A site made of loops poses a mixed chemical problem: oily side chains, charges and exposed backbone lie side by side, and a binder must displace water without leaving polar groups unpaired. Here the loops belong to a pentapeptide repeat protein from Pseudanabaena, and the binder is a nanobody.

Target sequence, possibly a single domain: MDAKEFLQVYRAGRKVFSNIDLVGADLQAIDLHKIDFSHALMSKANFANSKLCRANLTGADLSYSNLNSADLHRANLRYANLKGADLRNADLRGADLRGANLSWANMQDALFEGAQMTNVNFYNAKK

Starting nanobody: EVQLVESGGGLVQAGGSLRLFCAASGFTVDDYMMAWLRQAPGKRREWVATIIFESVTMYADSVKDRFTISRDNAKNTVSLQMNSLKPEDTAIYFCARAEQGGYLELEETFDYWGQGTQVTVSS

All structures and binding outcomes here are computed, and none is measured. Numbering runs sequentially along each chain, without an antibody scheme. Each design makes one mutation in the baseline, the best nanobody so far.

## Design 1: I52L

What is the verdict on I52L in CDR2: a help, a hindrance, or neither?

Result: A predicted help. Isoleucine rests against target F122. Leucine keeps that contact and also reaches target K127, adding a backbone hydrogen bond. Elsewhere, binder S55 meets target E113, while binder F53 leaves target F122. Moving the side chain's branch outward probably improves the fit. I52L enters the baseline.

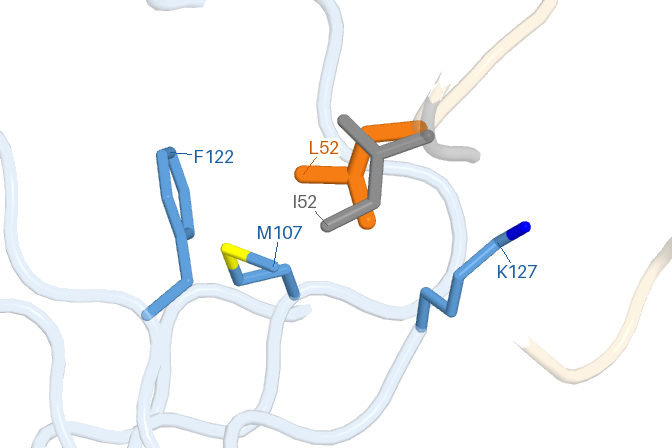
I52L, with the old side chain in gray, the new one in orange, and target M107, F122 and K127 in blue. Each close-up shows one of several predicted models, with close polar atoms joined by dashes; only those that persist from model to model count as bonds in the text.

## Design 2: G102F

If we introduce G102F in CDR3, should the binder improve?

Result: No, expect a steep decline. Glycine forms a backbone-to-backbone hydrogen bond with target F122, whereas the phenylalanine variant has no reliable placement on the target. A large ring may be hard to accommodate where two backbones meet.

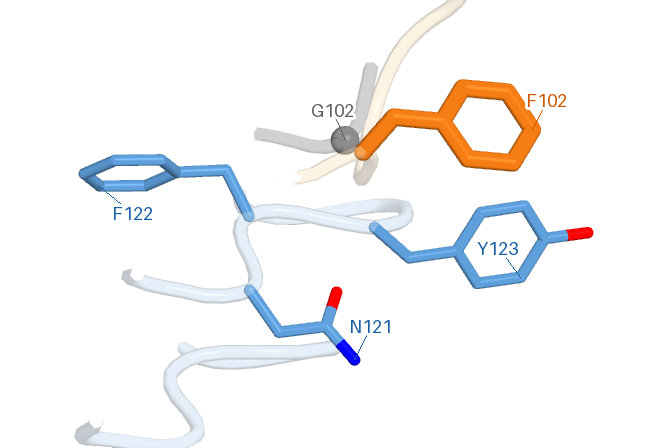
G102F beside target N121, F122 and Y123.

## Design 3: G102I

Should G102I be considered a downgrade from the baseline?

Result: Yes, a large predicted downgrade. The backbone pairing with target F122 gives way to an uncertain binding arrangement. Isoleucine branches close to the main chain and may forbid a shape that glycine adopts easily.

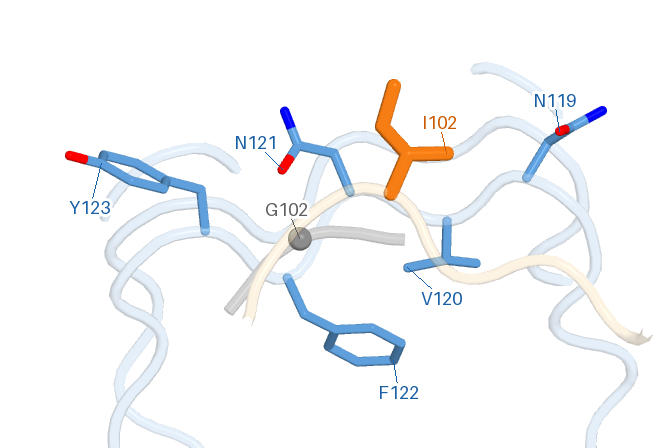
G102I along target residues N119 to Y123.

## Design 4: L52Q

Is L52Q a help, a hindrance, or neither for binding?

Result: A major predicted hindrance. Leucine lies against target F122 and K127, but with glutamine no convincing complex emerges. A polar amide is probably a poor partner for an aromatic ring and lysine's hydrocarbon stem.

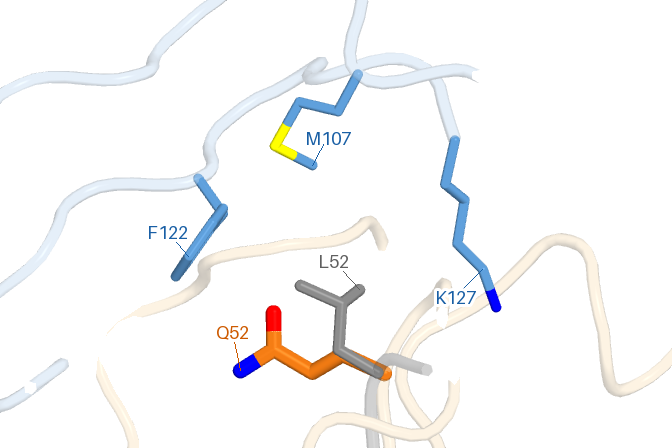
L52Q, laid onto the baseline's pose, near target M107, F122 and K127.

## Design 5: Q100I

Should we expect Q100I in CDR3 to improve the binder?

Result: No, expect a sharp decline. Glutamine touches and hydrogen-bonds to target Y123, while its backbone pairs with target N124. The isoleucine variant cannot be placed with confidence, plausibly because its side chain offers no hydrogen bond.

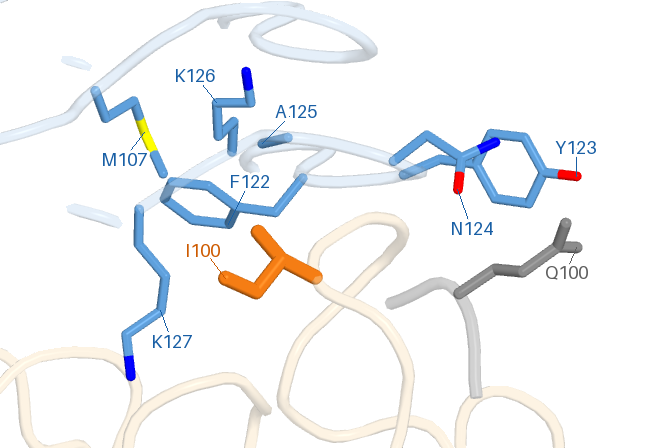
Q100I, laid onto the baseline's pose, with target residues including Y123 and N124.

## Design 6: E105N

Would E105N in CDR3 count as a downgrade or an upgrade?

Result: A severe downgrade, as modelled. Glutamate hydrogen-bonds to the backbone of target N119, and asparagine leaves the binding mode unresolved. Although it can also hydrogen-bond, asparagine may lack the necessary reach or charge.

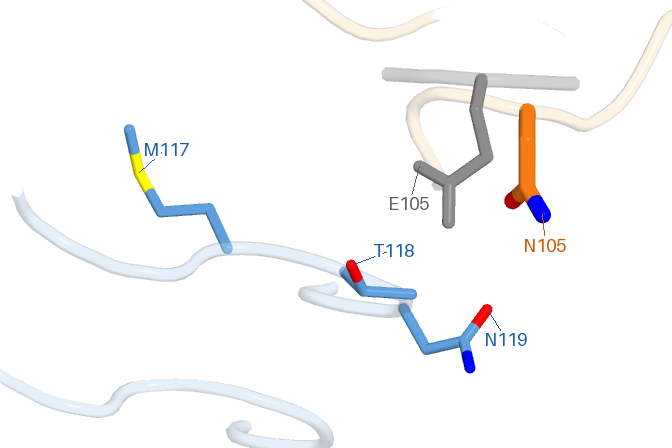
E105N near target M117, T118 and N119.

## Design 7: L52N

Does L52N help, hinder, or do neither?

Result: It is predicted to hinder greatly. Leucine's contacts with target F122 and K127 are replaced by no dependable arrangement. Both amides fare badly here, which suggests a need for nonpolar surface.

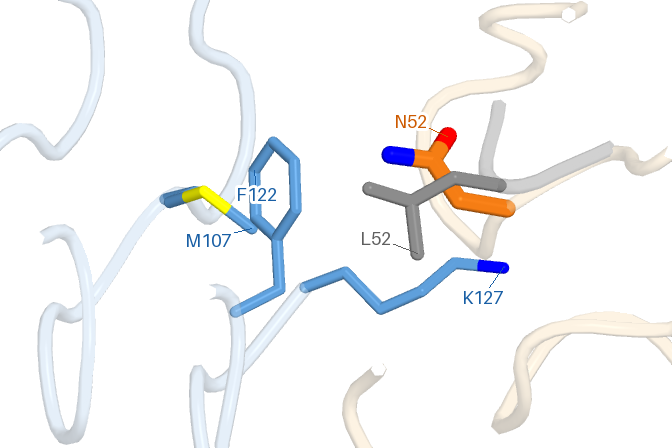
L52N, laid onto the baseline's pose, beside target M107, F122 and K127.

## Design 8: M58F

If CDR2 carries M58F, is improvement likely?

Result: No, expect a large decline. Methionine nestles against target M117 and T118, while the phenylalanine variant finds no clear fit. Both side chains are hydrophobic, so the likely difference is that a flexible chain follows this surface better than a rigid ring.

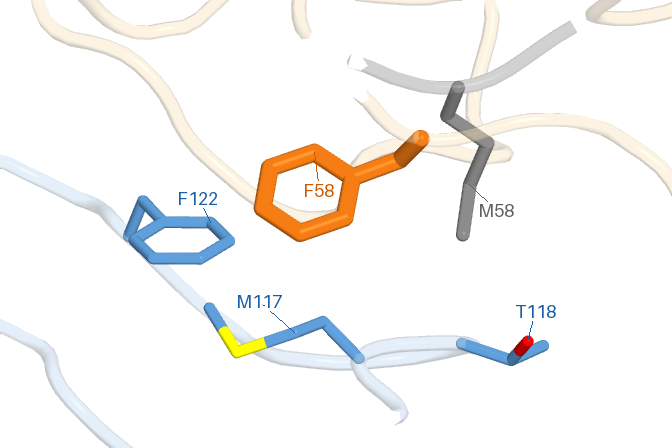
M58F with target M117, T118 and F122.

## Design 9: Q100L

Is Q100L a step down from the baseline, or a step up?

Result: A long step down in predicted binding. Glutamine engages target Y123 and N124, but leucine yields no trustworthy complex. Two differently branched hydrocarbons now give the same outcome, pointing to the missing amide as the probable cause.

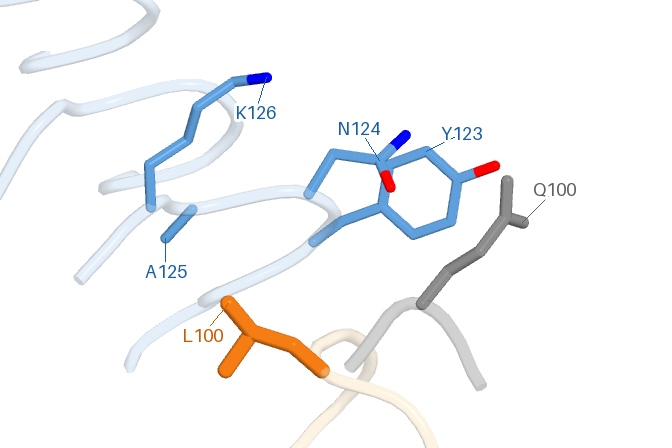
Q100L near target Y123, N124, A125 and K126.

## Design 10: V56I

How should we judge V56I in CDR2: help, hindrance, or neither?

Result: Neither, really, in the prediction. Isoleucine covers target F112 and M117 just as valine does, while binder L52 stops packing against target K127. The extra carbon brings no evident benefit, so the baseline keeps valine.

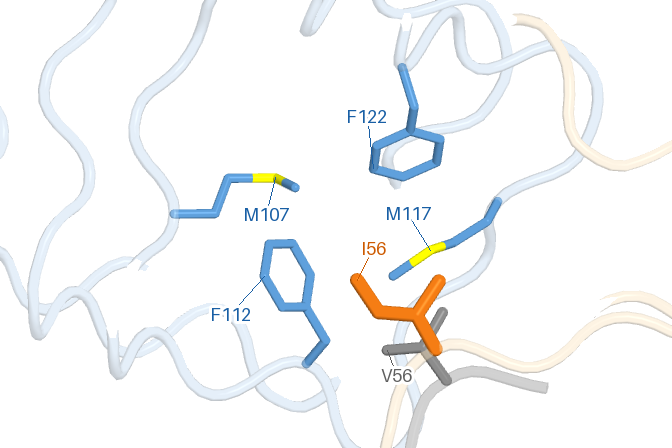
V56I among target M107, F112, M117 and F122.

## Design 11: T57I

Would introducing T57I in CDR2 improve the binder?

Result: Yes, improvement is expected. Neither threonine nor isoleucine holds a consistent contact with the target. Elsewhere, binder Q100 gains packing against target N124, and binder S55 loses its contact with target E113. These shifts do not clearly explain the gain, which may be indirect. T57I joins I52L in the baseline.

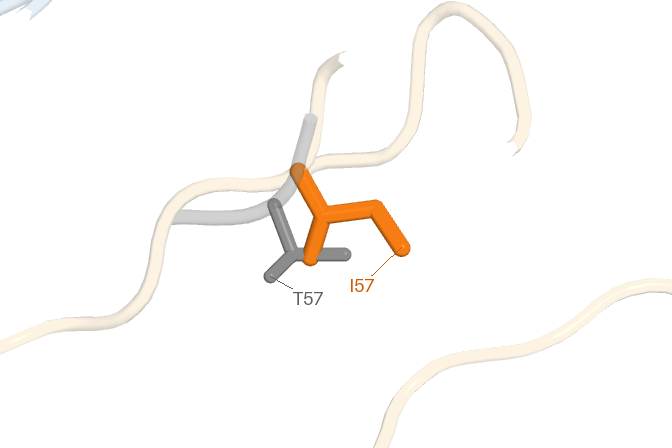
T57I, with no target residue close enough to be drawn.

## Design 12: Y103N

Should we regard Y103N in CDR3 as a downgrade?

Result: Yes, a large computed downgrade. Tyrosine lies across target N119, V120 and N121, whereas with asparagine the nanobody's position is uncertain. A small amide probably cannot replace the ring's broad surface.

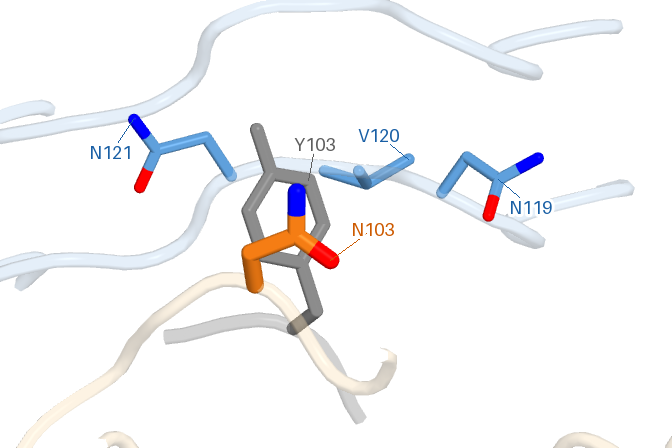
Y103N beside target N119, V120 and N121.

## Design 13: F53N

What about F53N in CDR2: a help, a hindrance, or neither?

Result: A large predicted help. Phenylalanine contacts target M107, F112 and K127, while asparagine only grazes that lysine. Binder D30 also loses its salt bridge to target K127. However, binder S55 now settles against target F112 and hydrogen-bonds both to its backbone and to target E113.

Removing the ring may let the loop sit where serine can make these bonds, so a residue with many contacts can still be worth replacing. The baseline now carries F53N as well.

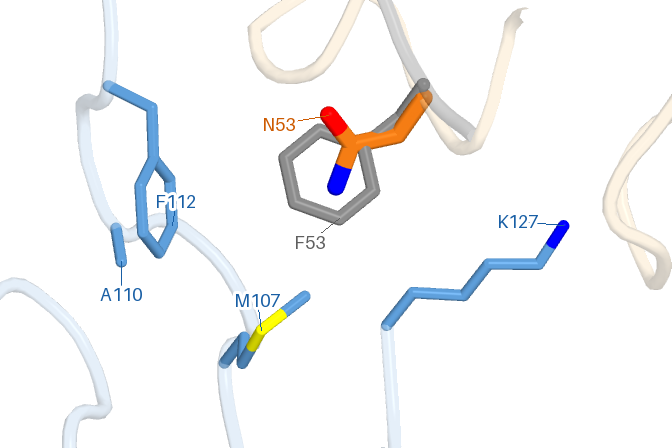
F53N with target M107, A110, F112 and K127.

## Design 14: S55L

If we make S55L in CDR2, should binding improve?

Result: No, expect a steep decline. Serine hydrogen-bonds to target E113 and the backbone of target F112, whereas leucine merely brushes target A110 and F112. It seems to give up the hydroxyl's bonds for very little packing.

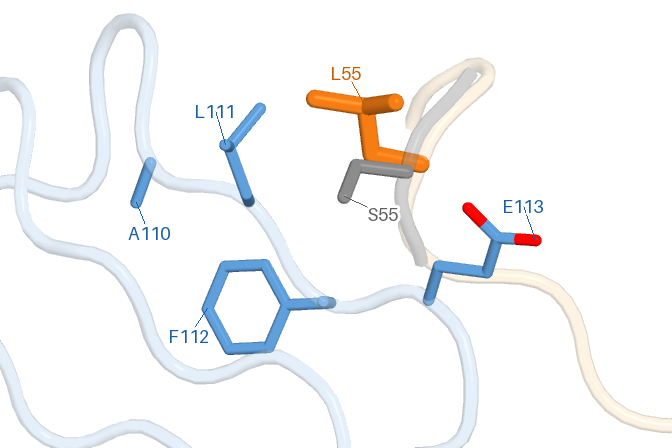
S55L near target A110, L111, F112 and E113.

## Design 15: S55K

Does S55K amount to a downgrade from the baseline?

Result: Yes, a predicted downgrade. Lysine leans on target L111, and binder N53 gains firmer contact with target K127, but serine's bonds to target F112 and E113 are gone. No salt bridge to that glutamate appears, and the new packing apparently fails to compensate.

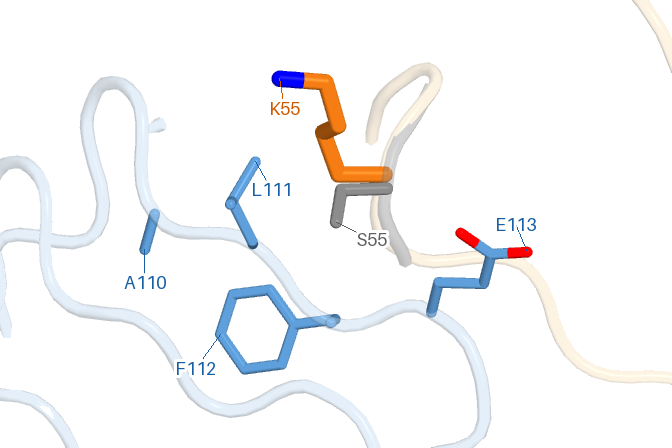
S55K beside target A110, L111, F112 and E113.

## Design 16: S55Y

Would S55Y help binding, hinder it, or neither?

Result: A hindrance, as modelled. Tyrosine only skims target A110 and F112 and makes neither of serine's hydrogen bonds. It retains a hydroxyl, but probably holds it too far out to reach the same partners.

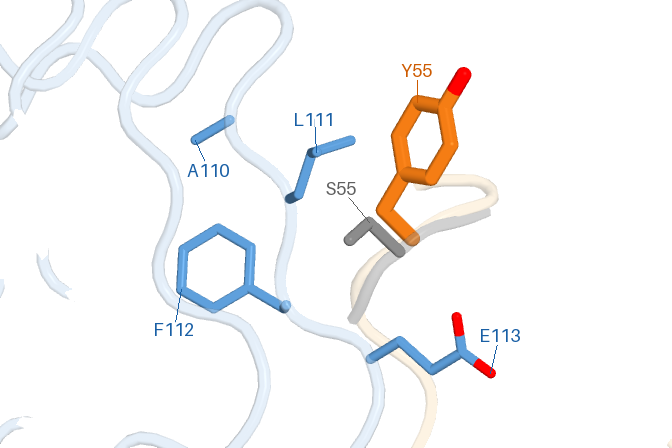
S55Y with target A110, L111, F112 and E113.

## Design 17: N53D

Can we expect a better binder from N53D?

Result: No, expect a decline. Like asparagine, aspartate makes only glancing contact with target K127, and it gains no salt bridge. Binder S55 loses its hydrogen bond to target E113, perhaps because the added negative charge is unfavorable near that glutamate.

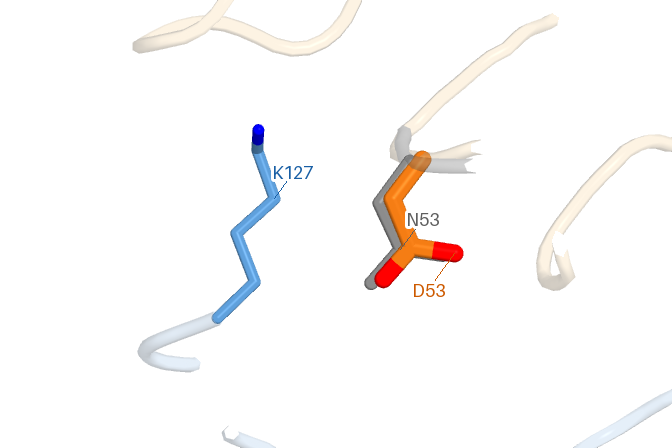
N53D near target K127.

## Design 18: G102E

Is G102E a downgrade, an upgrade, or a lateral move?

Result: A large predicted downgrade. Glutamate keeps glycine's backbone bond with target F122 and adds contact with target Y123, while binder E105 gains contact with target T118. These contacts do not explain the loss. Since all three replacements fare badly, the loop may depend on glycine's small size or backbone freedom.

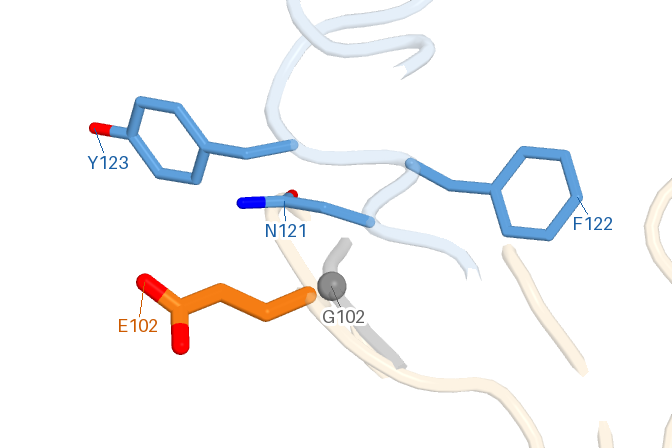
G102E beside target N121, F122 and Y123.

## Which design ranks highest?

Design 13, combining I52L, F53N and T57I, is the best of the series. Its predicted binding is far better than that of the starting nanobody, and its interface is modelled with confidence.

Final nanobody: EVQLVESGGGLVQAGGSLRLFCAASGFTVDDYMMAWLRQAPGKRREWVATILNESVIMYADSVKDRFTISRDNAKNTVSLQMNSLKPEDTAIYFCARAEQGGYLELEETFDYWGQGTQVTVSS

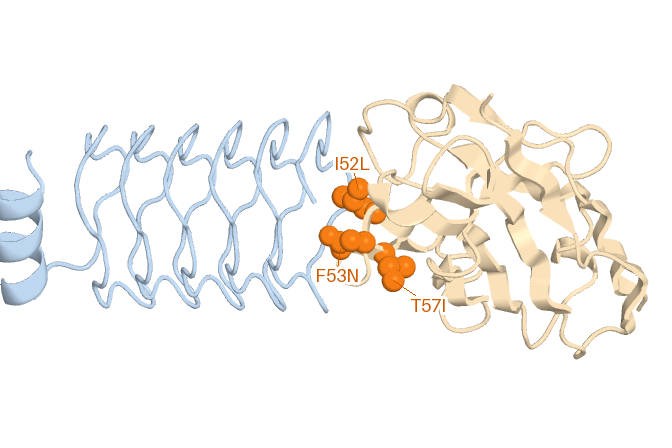
The whole final complex, with the target in pale blue, the binder in pale orange, and side chains that differ from the start as orange spheres.

## What does this target want from a binder?

The predictions favor a CDR3 that follows target N119 to N124, pairing backbone with backbone through binder Q100 and G102. They prefer glutamine's amide at 100, glycine at 102, tyrosine's broad ring at 103 and glutamate at 105. Binder L104 covers target F122, and binder D30 and Y32 make backbone hydrogen bonds to target K127, though no mutation tests these three positions.

In CDR2, they favor nonpolar side chains over target M107, F112, M117 and F122: leucine at binder position 52, valine or isoleucine at 56, and flexible methionine at 58. Beside this patch they prefer small, neutral polar residues, with asparagine at 53 and serine at 55, the latter bonding to target F112 and E113. Isoleucine is preferred to threonine at 57 despite making no lasting contact.

The changes they disfavor in the binder are amides at 52, phenylalanine or aspartate at 53, large side chains at 55, phenylalanine at 58, hydrocarbon side chains at 100, added bulk at 102, and asparagine at 103 or 105.